# Edits to a minibinder against a Mycobacteriales YCII-related protein

The surface this binder covers is a mostly helical patch on a YCII-related domain-containing protein from Mycobacteriales. Leucines and a threonine lie along it, among a histidine, a glutamine and several acidic and basic side chains. The binder, an 80-residue miniprotein, meets the patch mainly with its first and fourth helices.

Target sequence: MAEAGLWVAWGVPTRGRERSALDLLVETEGYLSDLQGRGRIEGFDRVVLKPQSIELGGFILIRGSKEQIDGLRRDHDFELWLTRVQLVADQVGVADAWLGDGIAEAVSLYEKALENLD

Starting binder sequence: SDKYEKEAEHIIRLLKNIGIDDEDLKSQLREAFGAKSKDAVLKLLKSARKKYKDLMTKSDFKFLLKFVKNFFYVVEKEDQ

Structure prediction before any mutation:
Amino acid sequence: MAEAGLWVAWGVPTRGRERSALDLLVETEGYLSDLQGRGRIEGFDRVVLKPQSIELGGFILIRGSKEQIDGLRRDHDFELWLTRVQLVADQVGVADAWLGDGIAEAVSLYEKALENLD
Amino acid sequence: SDKYEKEAEHIIRLLKNIGIDDEDLKSQLREAFGAKSKDAVLKLLKSARKKYKDLMTKSDFKFLLKFVKNFFYVVEKEDQ
């Protein structure tokens, strides 16, 4: 059960790099499917949003255990993939996430923060 | 070794993603990585930044430098 995630979002392809961005999107399916098949992640979702904002055009949610996500972020091939995303798209955001049962940790941290107010 | 040769192809691929497909630069990068020279690779990237400033932004350049520096940090640590 995935309790952690890596959220990779972008606005639009960088002007002049639209072909490279499209090629990367297509390649990403094979790359992430291979990671899932080898047990490096539990799954992923690619989301291309219908046109509504130049600041958010799509995102990928990578799902796994905390250990899987931490290991992925240190992997050189993953660094290459992420660097490619950052070179071909504008307004790229990357964030670690709590998912499913992992959300309990986020709630606990928030409650502790409330206790320290005042 | 294979890791240096592979890394040259990584950098060439990254440059192609931003629209730079320069045969002389590719040859020079392969040679610099084959010589295991961090300084030669960095000089080539600096030269490419100047030659292709209409294609390579400051942000692109920083991403490329970070990727290369991380590679050399890791491989040099493994040799200790």

All structures and changes in binding described here are computed predictions, not measurements. Each mutant is made from the best design so far and compared with it, and an edit is carried forward only if it ranks better.

## Mutant 1: F to H at position 67

The binder's F67, on helix 4, rests against target H76, E79 and L80. With histidine in its place, the design is predicted to bind far more weakly, and no reliable bound arrangement emerges. Histidine keeps a flat ring but is smaller and more polar, which suggests that a ring alone is not enough here.

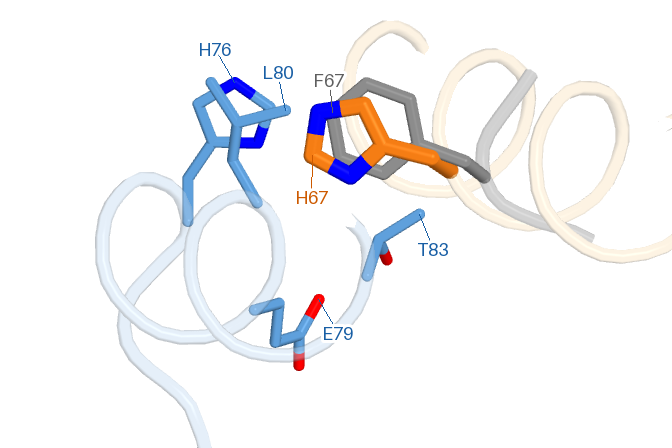
F to H at position 67 beside target H76, E79, L80 and T83, with the old side chain in gray, the new one in orange and target residues in blue. Here and below, any dashes link polar atoms that lie close in one sampled model; the text goes by what most predictions agree on, which may be fewer bonds.

## Mutant 2: L to G at position 64

Binder L64, also on helix 4, only grazes target L87. The glycine mutant ranks far worse, and its placement on the target is uncertain. So slight a contact hardly explains the loss. Glycine may destabilize the helix or leave a gap in the binder's own packing.

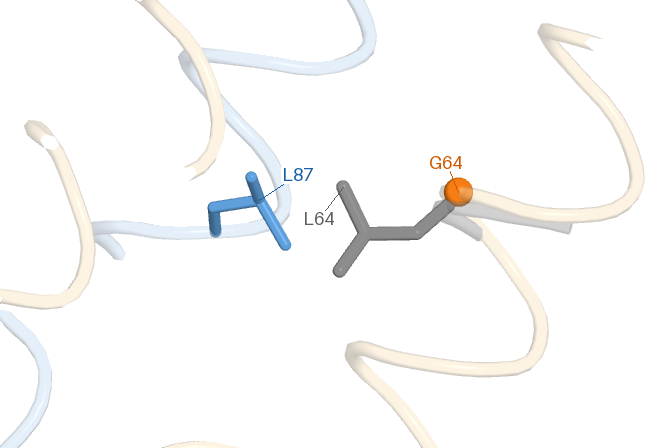
L to G at position 64, with target L87.

## Mutant 3: I to K at position 18

On helix 1, binder I18 lies against target R17 and L87. Lysine makes the modelled interaction much weaker, leaving no dependable picture of the complex. A likely reason is that it trades a branched hydrophobic side chain for a positive charge beside a leucine and an arginine.

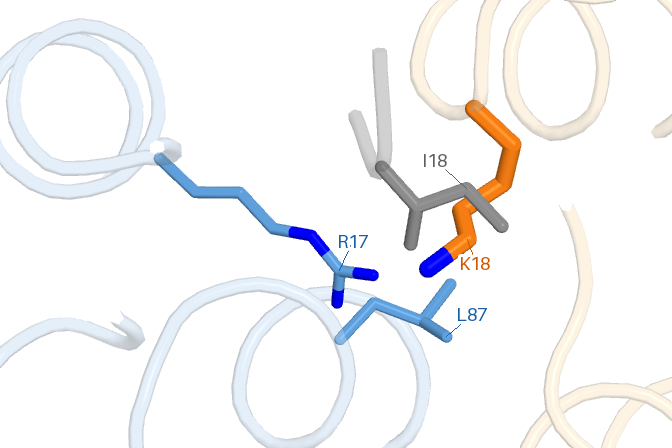
I to K at position 18, with target R17 and L87.

## Mutant 4: F to K at position 67

Lysine replaces the binder ring that touches target H76, E79 and L80. This mutant is expected to be a much weaker binder, and it cannot be positioned with confidence. Lysine could in principle pair with target E79, but that apparently cannot replace a broad nonpolar face.

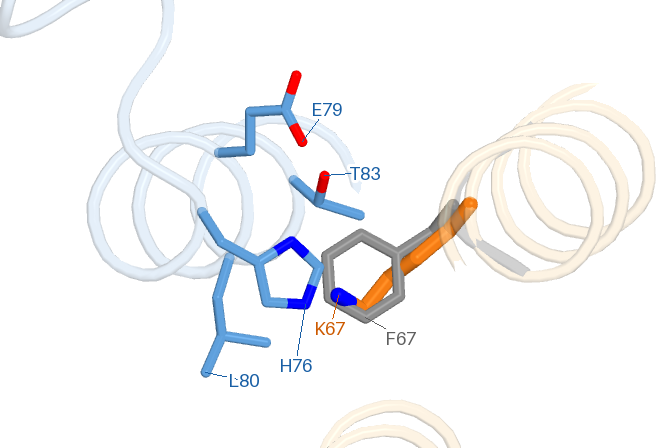
F to K at position 67, laid onto the earlier design's pose, with target H76, E79, L80 and T83.

## Mutant 5: H to N at position 10

Binder H10, on helix 1, leans on target L80. The asparagine version is predicted to bind more tightly and becomes the best design so far. N10 touches the same leucine, so the contacts do not explain the gain. The smaller side chain may simply fit more easily.

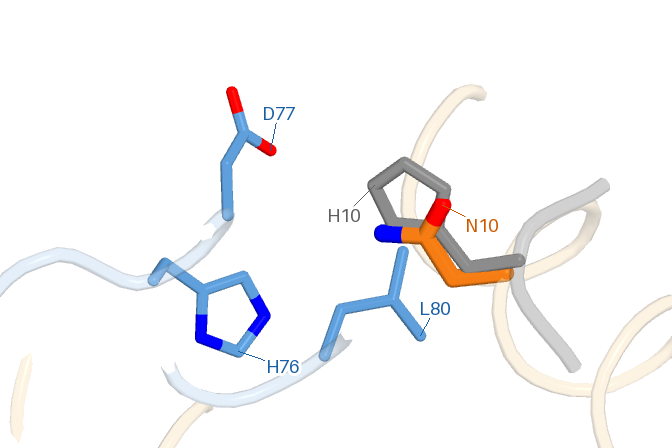
H to N at position 10, with target H76, D77 and L80.

## Mutant 6: F to D at position 67

In the binder that now carries N10, F67 still meets target H76, E79 and L80. Aspartate there ranks far worse and yields no trustworthy complex. It probably gives up the hydrophobic contact while bringing a negative charge close to target E79.

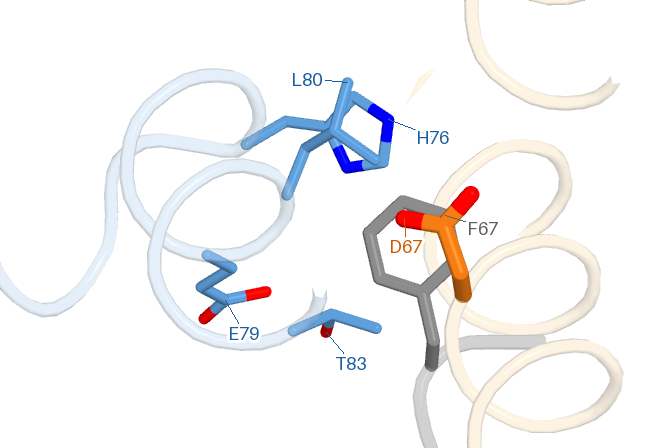
F to D at position 67, with target H76, E79, L80 and T83.

## Mutant 7: F to R at position 67

Arginine takes the place of binder F67 against target H76, E79 and L80. The modelled interaction gets far weaker, with no well-defined binding position. Since both signs of charge fare badly, the shared problem is probably the loss of nonpolar packing.

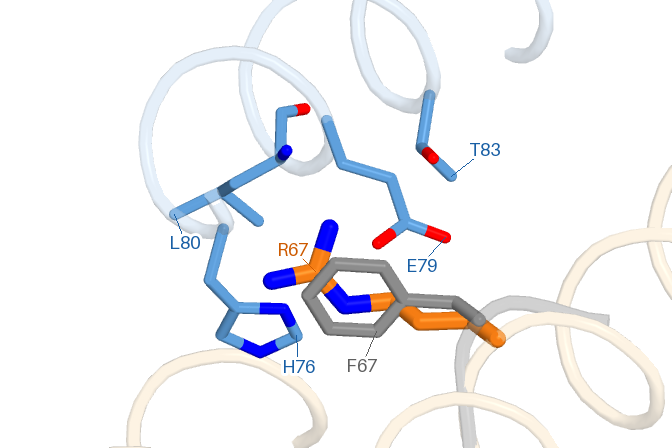
F to R at position 67, laid onto the earlier design's pose, with target H76, E79, L80 and T83.

## Mutant 8: K to E at position 66

Binder K66, on helix 4, makes only glancing contact with target E79. With glutamate, the design is predicted to bind more weakly. E66 has no consistent partner on the target. Charges act over a distance, so the reversal may turn a mild attraction to target E79 into repulsion.

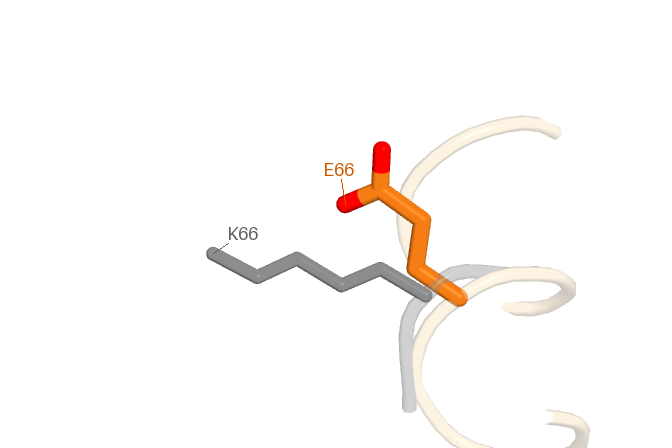
K to E at position 66, with no target residue near enough to be drawn.

## Mutant 9: D to G at position 60

Binder D60, on helix 4, touches target L87 and forms a salt bridge, a close pairing of opposite charges, with target R17. Glycine here ranks far worse, and the bound arrangement becomes unreliable. The edit removes the side chain and may also loosen the helix, effects this mutant cannot separate.

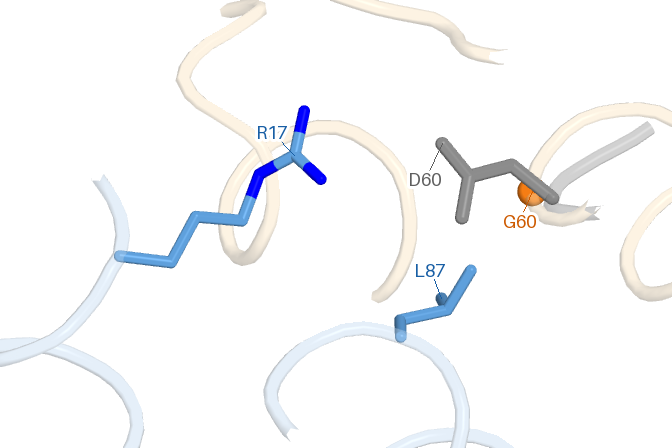
D to G at position 60, with target R17 and L87.

## Mutant 10: F to K at position 63

Binder F63, on helix 4, sits against target Q86 and L87. The lysine mutant is expected to be a stronger binder, so K63 is carried forward with N10. It touches the same target residues, which leaves the gain unexplained by contacts. Perhaps the site is partly exposed, letting lysine's carbon chain pack while its charged tip stays in water.

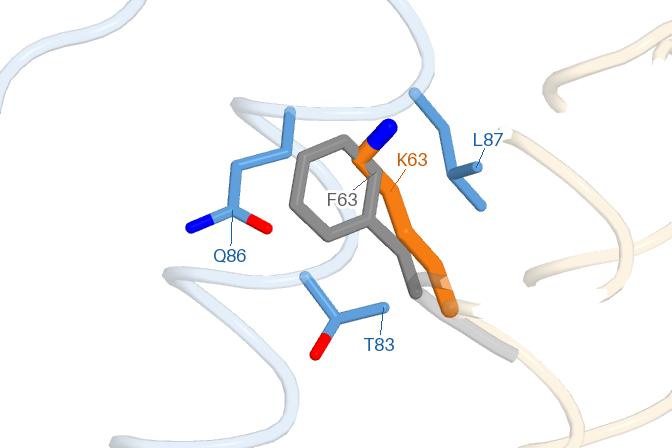
F to K at position 63, with target T83, Q86 and L87.

## Mutant 11: F to K at position 67, alongside N10 and K63

Lysine again replaces binder F67, whose target partners remain H76, E79 and L80. The design is predicted to bind far more weakly and finds no convincing placement. The edits at binder positions 10 and 63 do not appear to reduce the need for a hydrophobic residue here.

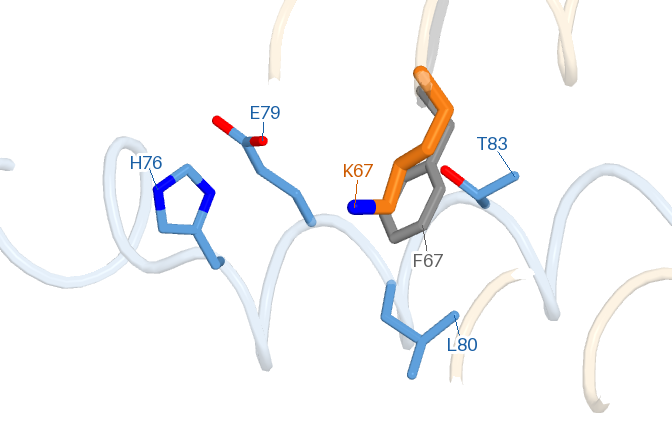
F to K at position 67, with target H76, E79, L80 and T83.

## Mutant 12: I to N at position 18

Asparagine replaces binder I18, which contacts target R17 and L87. The mutant ranks far worse, and its complex is too uncertain to interpret. Asparagine is neutral, so charge repulsion cannot explain both results at this position. The likelier common cause is the loss of isoleucine's hydrophobic bulk.

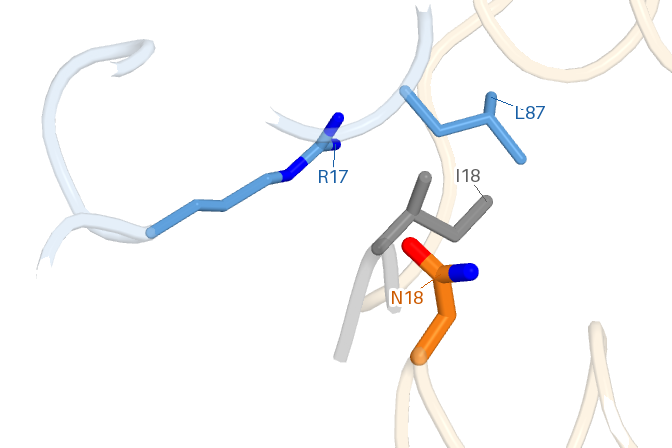
I to N at position 18, with target R17 and L87.

## Mutant 13: N to D at position 17

In the best design so far, binder N17 on helix 1 hydrogen-bonds to target R84 and touches target V88. With aspartate the modelled interaction gets stronger, and D17 is kept along with N10 and K63.

D17 retains the V88 contact, forms a salt bridge with target R84 and makes a backbone hydrogen bond with target S20. A salt bridge between binder R13 and target E27, seen in the starting design, also returns. Aspartate is nearly the same shape as asparagine, so the gain plausibly comes from its charge, which complements target R84 and may offset the nearby positive charge of binder R13.

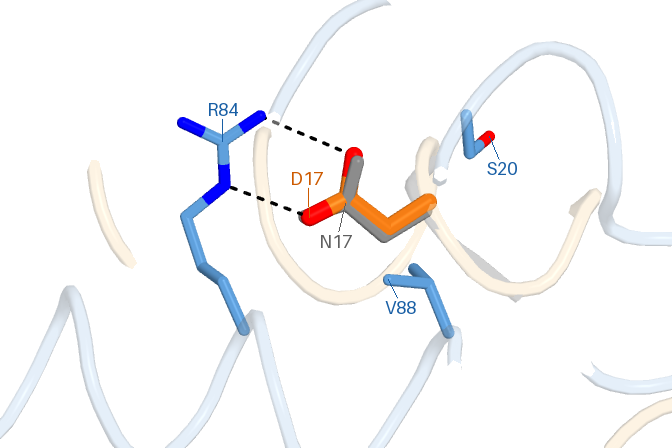
N to D at position 17, with target S20, R84 and V88.

## Mutant 14: L to D at position 14

Binder L14, on helix 1, sits among target L80, T83, R84 and L87. The aspartate mutant is expected to be a far weaker binder, and no credible complex is obtained. Although target R84 is nearby, burying a charge between leucines probably costs more than any pairing could repay.

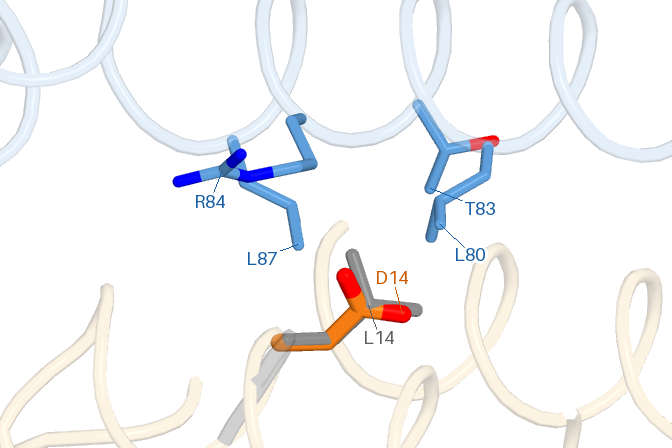
L to D at position 14, laid onto the earlier design's pose, with target L80, T83, R84 and L87.

## Mutant 15: F to L at position 67

Leucine replaces the binder's F67 ring next to target H76, E79 and L80. The mutant ranks worse, though without the large drop seen for polar and charged replacements. L67 keeps the same partners, while binder L14 loses contact with target T83. Hydrophobic character seems to preserve the binding arrangement, with the larger aromatic ring filling the site better.

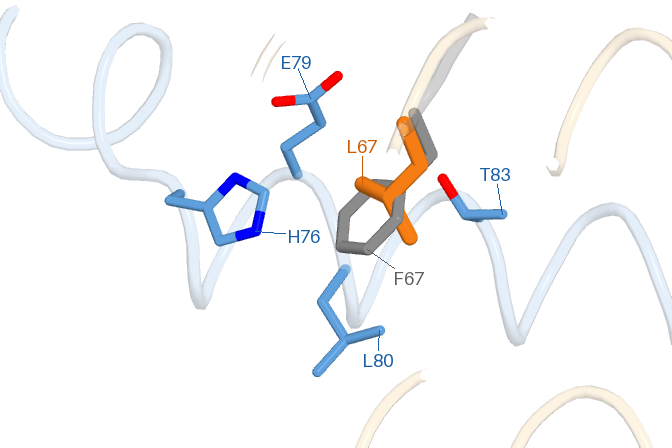
F to L at position 67, with target H76, E79, L80 and T83.

## Mutant 16: D to N at position 60

Binder D60, paired with target R17 and touching target L87, becomes its neutral counterpart. The design is predicted to bind more weakly. N60 still touches L87, but the salt bridge is gone.

Target R17 also loses its contact with binder I18 and its backbone hydrogen bond with binder L55, and binder R13 parts from target E27. In exchange, binder D17 gains a backbone hydrogen bond with target R17, and binder L64 settles against target L87. Together with the glycine result, this suggests that the negative charge holds target R17 where other binder residues can reach it.

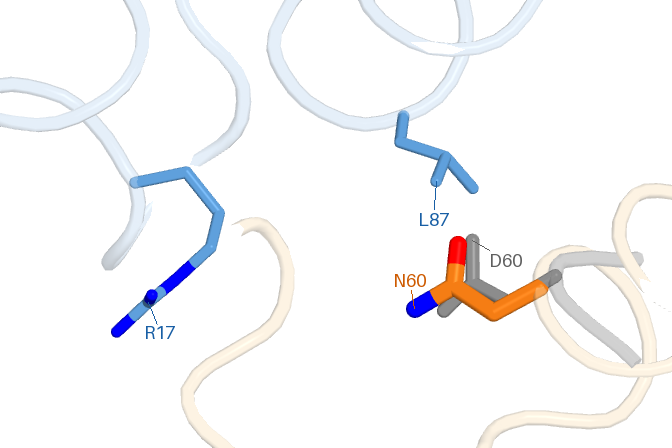
D to N at position 60, with target R17 and L87.

## Mutant 17: K to F at position 63

Binder K63, lying against target Q86 and L87, reverts to phenylalanine. The modelled interaction gets weaker, so lysine stays. F63 has the same partners, and again the contacts offer no explanation, but the preference for lysine holds with binder D17 present.

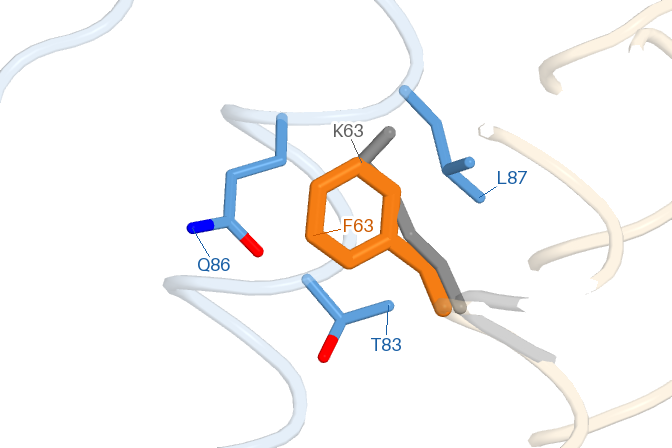
K to F at position 63, with target T83, Q86 and L87.

## The resulting design

The best design overall is mutant 13, which carries H to N at position 10, N to D at position 17 and F to K at position 63. It ranks far better than the start, and its interface is predicted with confidence.

Final sequence: SDKYEKEAENIIRLLKDIGIDDEDLKSQLREAFGAKSKDAVLKLLKSARKKYKDLMTKSDFKKLLKFVKNFFYVVEKEDQ

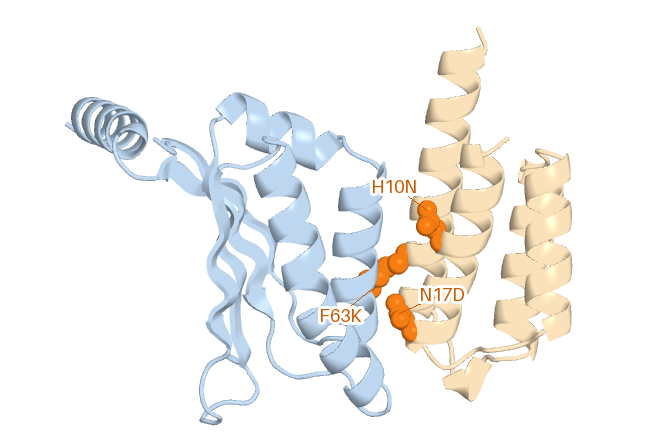
The whole final complex, with the target in pale blue, the binder in pale orange and side chains that differ from the start as orange spheres.

## What this target wants from a binder

The predictions favor a hydrophobic center: binder L14 between target L80 and L87, binder I18 against target R17 and L87, and binder F67 against target H76, E79 and L80. At position 67, phenylalanine ranks above every alternative tried, including leucine.

Around that center, they favor acidic side chains facing the target's arginines, with binder D60 paired to target R17 and binder D17 to target R84. On the binder they also prefer asparagine to histidine at position 10, lysine to phenylalanine at 63, and lysine to glutamate at 66. The final model has further polar links, from binder K6, E7, R13 and N70 to target D77, H76, E27 and E79 respectively, but no edit tests those binder positions.

The predictions argue against polar or charged residues at binder positions 14, 18 and 67, against removing the charge at 60, and against glycine at 60 or 64, even though L64 itself has little contact with the target.